# Shaping a minibinder against FAD synthase

A tryptophan sits in a loop of FAD synthase from Methanocorpusculum labreanum, at the site that a 68-residue minibinder is modelled to occupy.

Target sequence: MKKIVATGTFDILHPGHIYYLEESKKLGDELWVIVAREKNVVHKPRPIVSEDQRLKMIQSLKCVDHAVLGDQTDMYKPIREIDPAVITIGFNQKWSEEKLRADLAERNICADVVRISEYTGMPFTSSTKIIDEAVRRRTK

Starting binder: MDEAYEKFVKDALKELKEDYGIDYDTYDPNDEEEYKKVEDVFKKYAKKYGLSPKTADRVLNYLNFNDV

Every structure and binding effect here, however believable, comes from computation rather than measurement.

The binder's third helix lies against the target's W95, M75 and H43, while its first helix and the loop that follows also touch the site. Each step alters the parent, meaning the best design so far. Substituted positions always belong to the binder, and the residues they contact belong to the target.

## 1. What does F to P at position 65 do?

The variant ranks far worse, and the parent stays. In the third helix, F65 rests against target T7, M75, I79 and W95, with a backbone hydrogen bond to Q93. The variant cannot be placed reliably. Proline probably disrupts the helix as well as giving up much of that nonpolar contact.

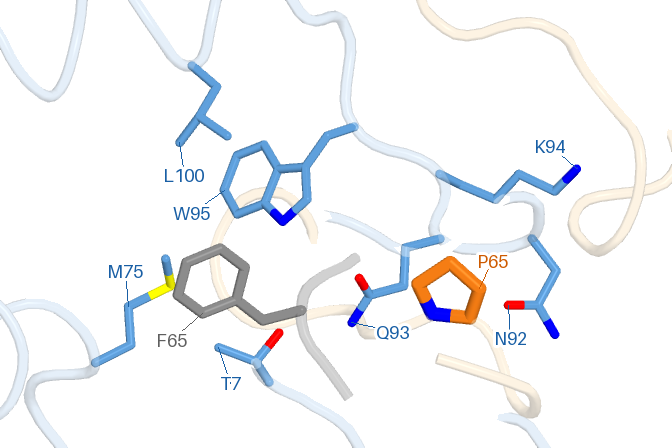
F to P at position 65, overlaid on the parent's pose, with the old side chain gray, the new one orange and target residues such as T7, M75 and W95 blue. Only one of the repeated predictions is pictured each time, with dashes for its possible hydrogen bonds; some don't hold up in repeat predictions, and the text doesn't count them.

## 2. How do L to N at position 13 and D to F at position 67 fare?

The pair is less likely to bind, by the model, and is dropped. L13, in the first helix, only grazes target H43, and D67, in the third, brushes T9, N92 and Q93. No dependable pose emerges, and such light contacts do not explain the loss.

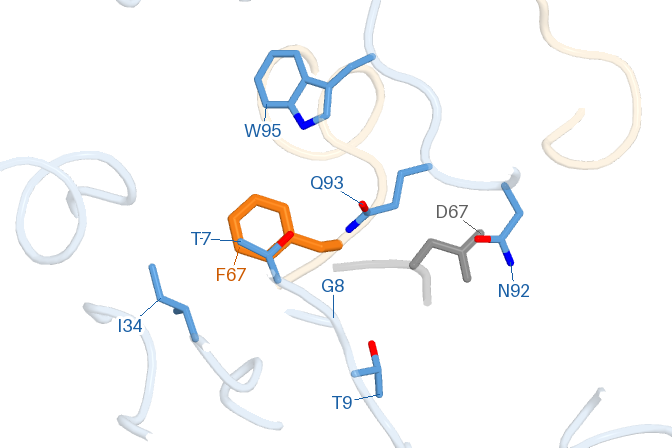
D to F at position 67, overlaid on the parent's pose near target T9, N92 and Q93.

## 3. What follows from N to L at position 64 and D to T at position 67?

These substitutions are expected to reduce affinity, so neither is kept. N64 lies against target K94 and W95 and hydrogen-bonds to both, whereas D67 makes little contact. The variant's placement is uncertain. Leucine cannot supply a side-chain hydrogen bond and threonine suits helices poorly, but neither effect is isolated.

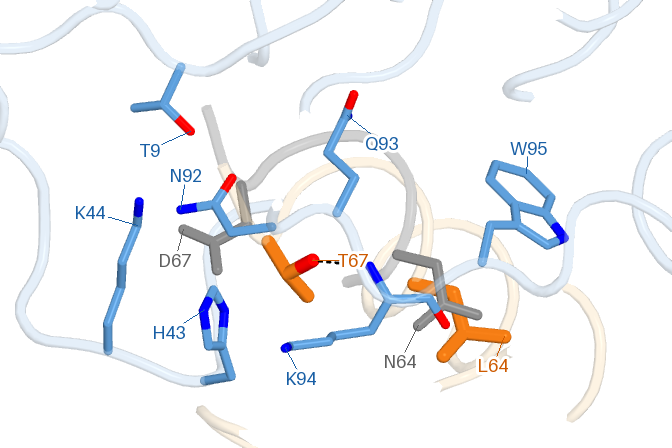
N to L at position 64 and D to T at position 67, near target N92, K94 and W95.

## 4. What comes of E to R at position 6 and R to M at position 58?

This design ranks better and becomes the parent. In the first helix, E6 forms a salt bridge with target R46. R6 instead hydrogen-bonds to the backbone of V41 and K44 and lies against V42, which may outweigh bringing two positive charges together. In the third helix, M58 has less contact with T73 than R58 does. The two substitutions share the result.

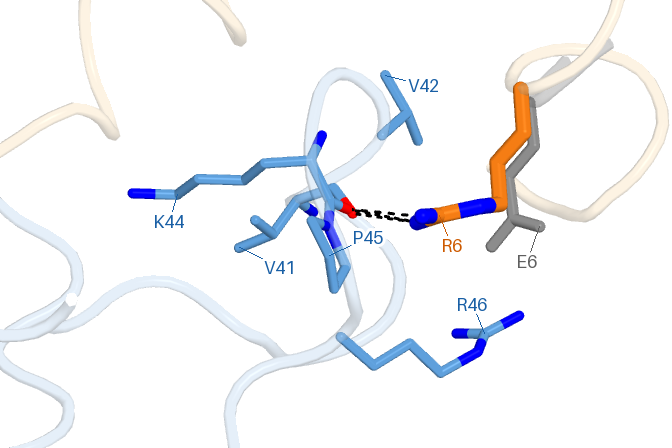
E to R at position 6, beside target V41, V42, K44 and R46.

## 5. What happens with N to A at both positions 64 and 66?

The binder is predicted to bind more tightly, and both alanines carry forward. A64 gives up the hydrogen bonds to target K94 and W95 but stays against both, and its backbone bonds to Q93. A66 loses A36 and N40, keeps a backbone bond to T9 and adds one to K44. The binder's D67 also gains a bond to the K94 backbone. Small, helix-favoring side chains may let this stretch settle closer.

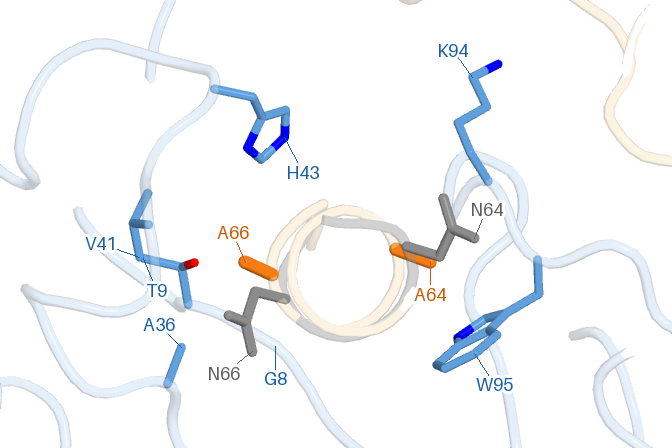
N to A at positions 64 and 66, with target T9, A36, K94 and W95.

## 6. How does the model treat D to L at position 2 and N to S at position 30?

The ranking is essentially unchanged, so the parent remains. D2 skims target K39 and V42, while L2 rests on N40. In a binder loop, S30 loses the hydrogen bonds that N30 makes to E97. New bonds from the binder's E3 to K39, and from its N61 to Y76 and W95, may offset that loss.

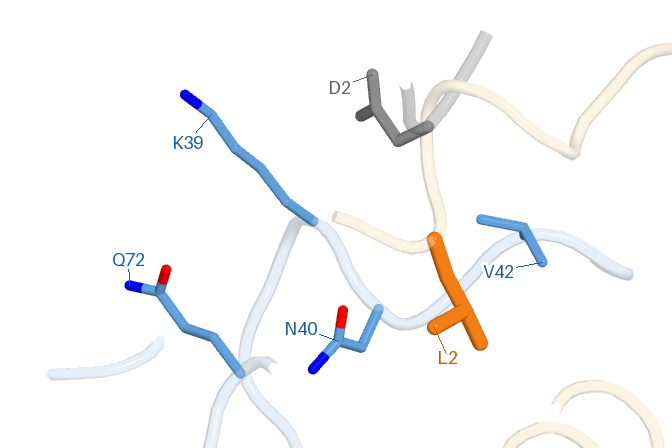
D to L at position 2 near target K39, N40 and V42, with the old binder overlaid on the new pose.

## 7. What about L to Y at position 63 and F to Y at position 65?

Predicted binding is much weaker, and the pair is discarded. Y63 keeps leucine's contact with target H43 and adds V42. Y65 gains backbone bonds with T7 and G8 but loses phenylalanine's contact with A36 and M75, and the binder's A66 loses its bond to K44. A hydroxyl may fit poorly in the largely nonpolar pocket around position 65, though crowding at 63 could also contribute.

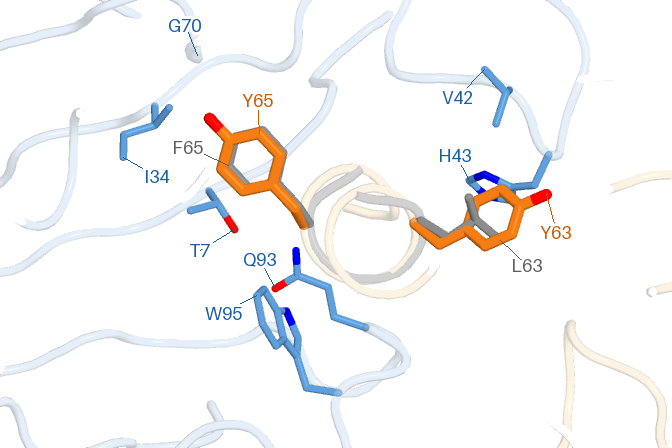
L to Y at position 63 and F to Y at position 65, with target T7, I34, V42 and H43.

## 8. Where do D to S at position 2 and V to F at position 68 lead?

Together they are expected to enhance affinity, giving a new parent. S2 has no lasting contact. At the binder's tail, V68 touches target F10, Y20 and Q93. F68 keeps these and reaches G16, H17, G90 and F91, trading backbone bonds with T9 and F10 for one to H17. Fuller occupation of this aromatic-lined pocket is a plausible cause, although the substitution is not tested alone.

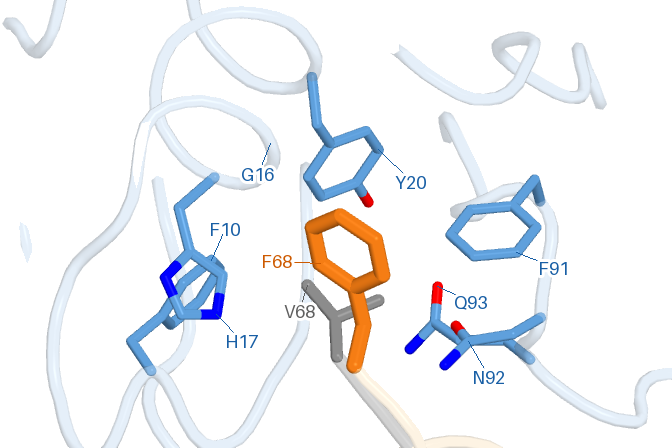
V to F at position 68, among target F10, H17, Y20 and F91.

## 9. What is the effect of Y to H at position 62?

Histidine ranks worse, so tyrosine stays. From the third helix, Y62 lies against target N40, T73 and M75 and hydrogen-bonds to the backbone of D71, T73, D74 and M75. H62 still touches N40 and M75 but bonds only to T73. The shorter side chain probably cannot reach as far into this loop as tyrosine's hydroxyl.

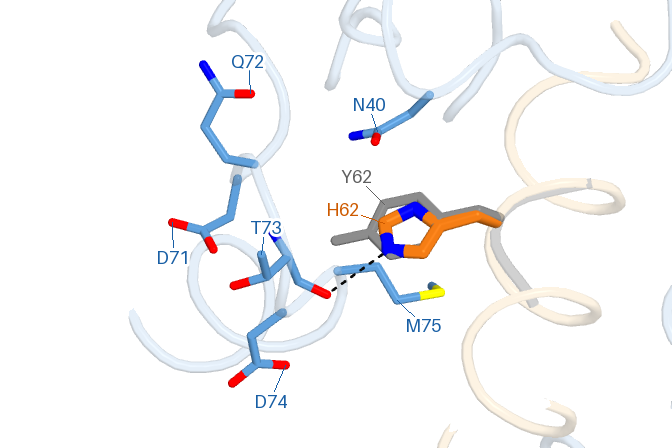
Y to H at position 62, beside target N40, D71, T73, D74 and M75.

## 10. How do R to E at position 6 and Y to E at position 24 turn out?

By the model, this variant is far less likely to bind, and it is set aside. In the parent, R6 bonds to the backbone of target V41 and K44, and Y24, in a binder loop, leans on H43 and K94. The variant has no reliable pose. Glutamate can replace neither arginine's hydrogen-bond donors nor tyrosine's broad ring, so both changes may matter.

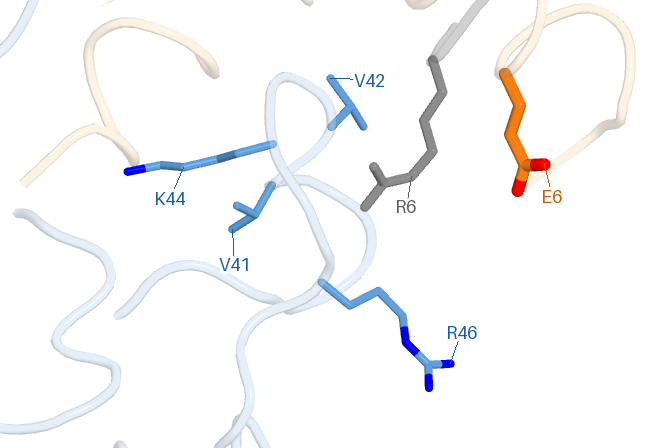
R to E at position 6, near target V41, K44 and R46.

## 11. What does R to E at position 6 do alone?

It is predicted to weaken binding, and R6 is retained. E6 touches target V42 but loses both bonds to the V41 and K44 backbone, and the original salt bridge with R46 does not return. The binder's L63 gains a backbone bond to H43, apparently too little to compensate. The larger loss in step 10 suggests that replacing Y24 carries its own cost.

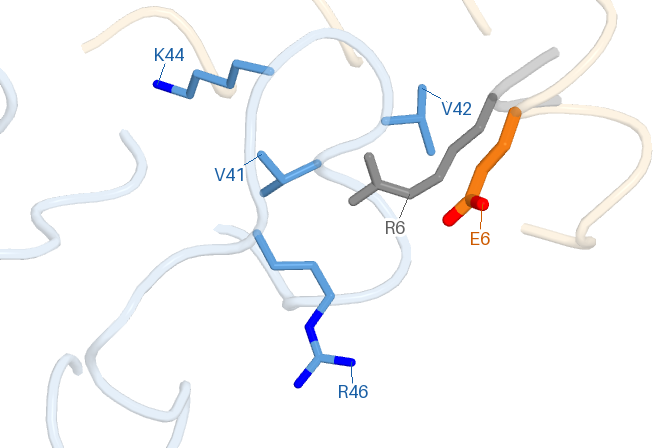
R to E at position 6, with target V41, V42, K44 and R46.

## 12. And R to L at position 6?

Leucine ranks worse, leaving the parent in place. L6 keeps the contact with target V42 but cannot bond to V41 or K44, while the binder's M58 gains M75 and its L63 bonds to H43. Since an acidic and a nonpolar side chain both fall short, arginine's advantage probably lies in donating hydrogen bonds to backbone carbonyls.

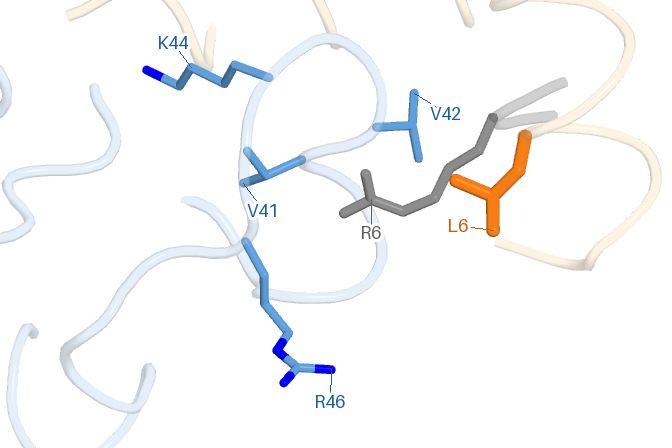
R to L at position 6, near target V41, V42 and K44.

## 13. What results from A to V at position 64 and D to N at position 67?

A large drop in affinity is expected, and neither is adopted. V64 still touches target K94 and W95 but loses the backbone bond to Q93. N67 bonds to K44 and N92 but lacks aspartate's bonds to H43 and K94. Farther off, the binder's D57 loses its salt bridge with K99. Valine's branching or the loss of aspartate's charge could unsettle the helix end.

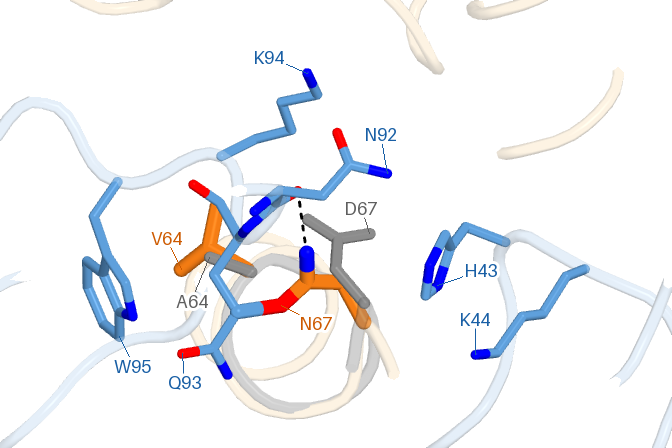
A to V at position 64 and D to N at position 67, with target H43, N92, Q93 and K94.

## 14. How does L to V at position 63 compare?

Valine is more likely to bind, by the model, and carries forward. Both side chains rest on target H43, so the local contacts do not explain the gain. Elsewhere, the binder's Y5 now meets V42 and its M58 meets D74 and M75, hinting that a smaller residue lets the helices sit more snugly.

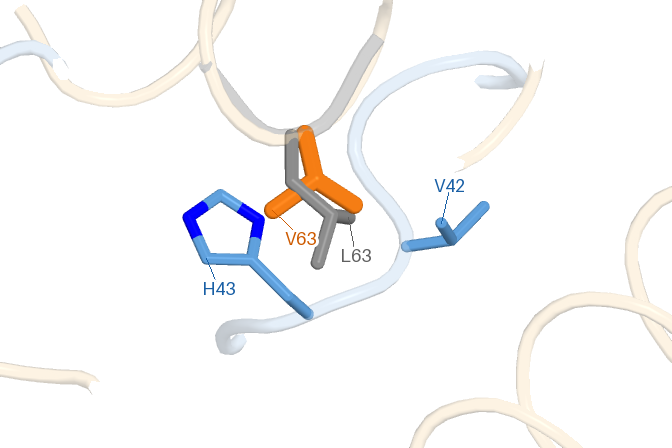
L to V at position 63, beside target V42 and H43.

## 15. What changes with F to L at position 65?

Tighter binding is predicted, and this becomes the parent. L65 keeps target T7, G8, A36 and M75 and the backbone bond to Q93, giving up I34 and V35 while gaining W95. The binder's N61 now hydrogen-bonds to W95 instead of resting on it. Given the proline and tyrosine variants, the pocket seems to favor a nonpolar, helix-compatible residue, with no need for a ring.

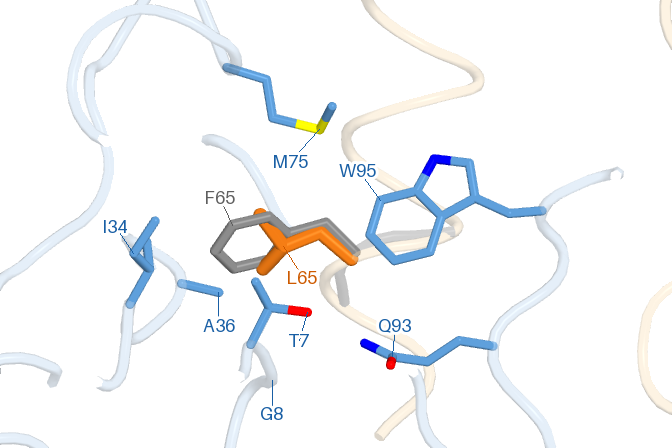
F to L at position 65, among target T7, A36, M75 and W95.

## 16. What do A to N at position 64 and F to A at position 68 bring?

The design ranks far worse and is dropped. N64 bonds to the backbone of target K94 but loses the bond to Q93. A68 only grazes N92, leaving the pocket around F10, H17 and Y20 empty, and the binder's M58 slips from D74, M75 and Y76 toward T73. The vacated pocket is a likely cause, but the asparagine may contribute.

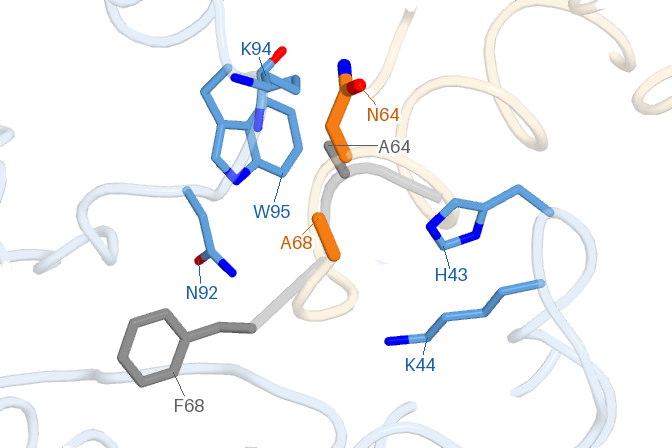
F to A at position 68 and A to N at position 64 near target N92, K94 and W95, with the old binder overlaid on the new pose.

## 17. What is the result of Y to D at position 27 and A to Y at position 64?

The model expects much weaker binding, so the parent stands. In the binder loop, Y27 lies against target K94 and bonds to it through the backbone, whereas D27 bonds to N92 instead. The binder's D25 and P29 lose K94 too. Y64 keeps alanine's contacts and adds K99. Either the missing ring at 27 or the bulk at 64 may pull the loop off K94.

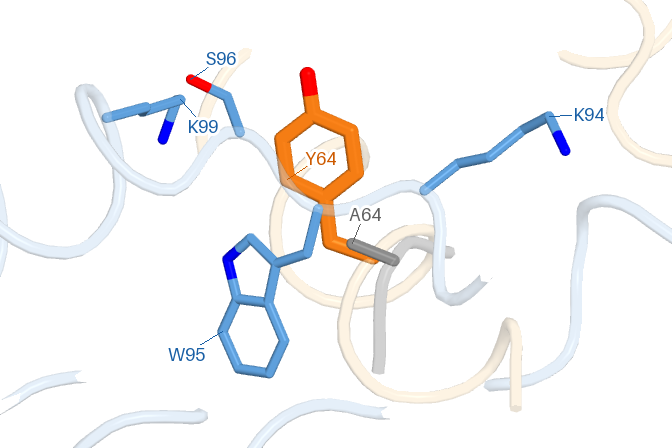
A to Y at position 64, with target K94, W95 and K99.

## 18. What does F to Q at position 68 do?

Predicted affinity stays about level, and F68 is kept. Q68 loses target G16, G90 and F91 but retains F10, H17, Y20 and Q93, along with the backbone bond to H17. Reaching into this pocket seems to matter more than being aromatic.

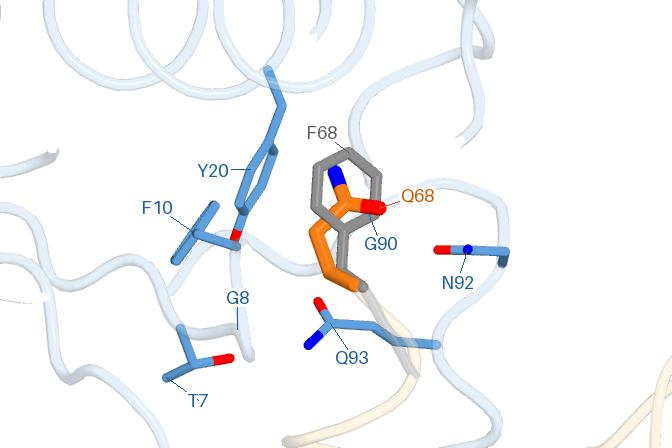
F to Q at position 68, near target F10, Y20 and Q93.

## What the predictions favor

The best design comes from step 15. It ranks far better than the start, has a confidently modelled interface, and carries the substitutions S2, R6, M58, V63, A64, L65, A66 and F68.

Final binder: MSEAYRKFVKDALKELKEDYGIDYDTYDPNDEEEYKKVEDVFKKYAKKYGLSPKTADMVLNYVALADF

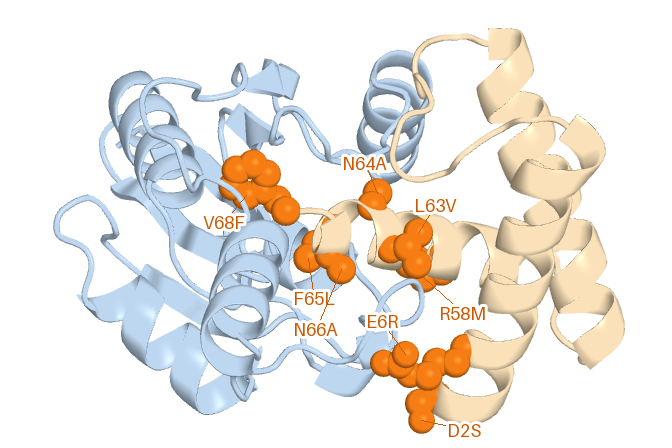
The final complex, with the target pale blue, the binder pale orange and the side chains that differ from the start as orange spheres.

The binder's third helix and tail carry most of the modelled interface. The predictions favor tyrosine at 62 to reach the target's D71 to M75 backbone, valine at 63 against H43, and leucine at 65 between T7, A36, M75 and W95. Alanines at 64 and 66, introduced together, suit a stretch that bonds through its backbone. Aspartate at 67 links H43 and K94, and every variant replacing it ranks worse, though always alongside another substitution. Position 68 appears to need a side chain long enough to reach F10, H17 and Y20, such as phenylalanine or glutamine.

Elsewhere, the model favors arginine at 6 for the target's V41 and K44 backbone, and retaining the tyrosines at 24 and 27 against K94. On single substitutions, it argues against proline at 65, histidine at 62, and glutamate or leucine at 6. With less certainty, since these come in pairs, it argues against tyrosine at 63 or 65, larger residues at 64, alanine at 68, and acidic residues at 24 or 27.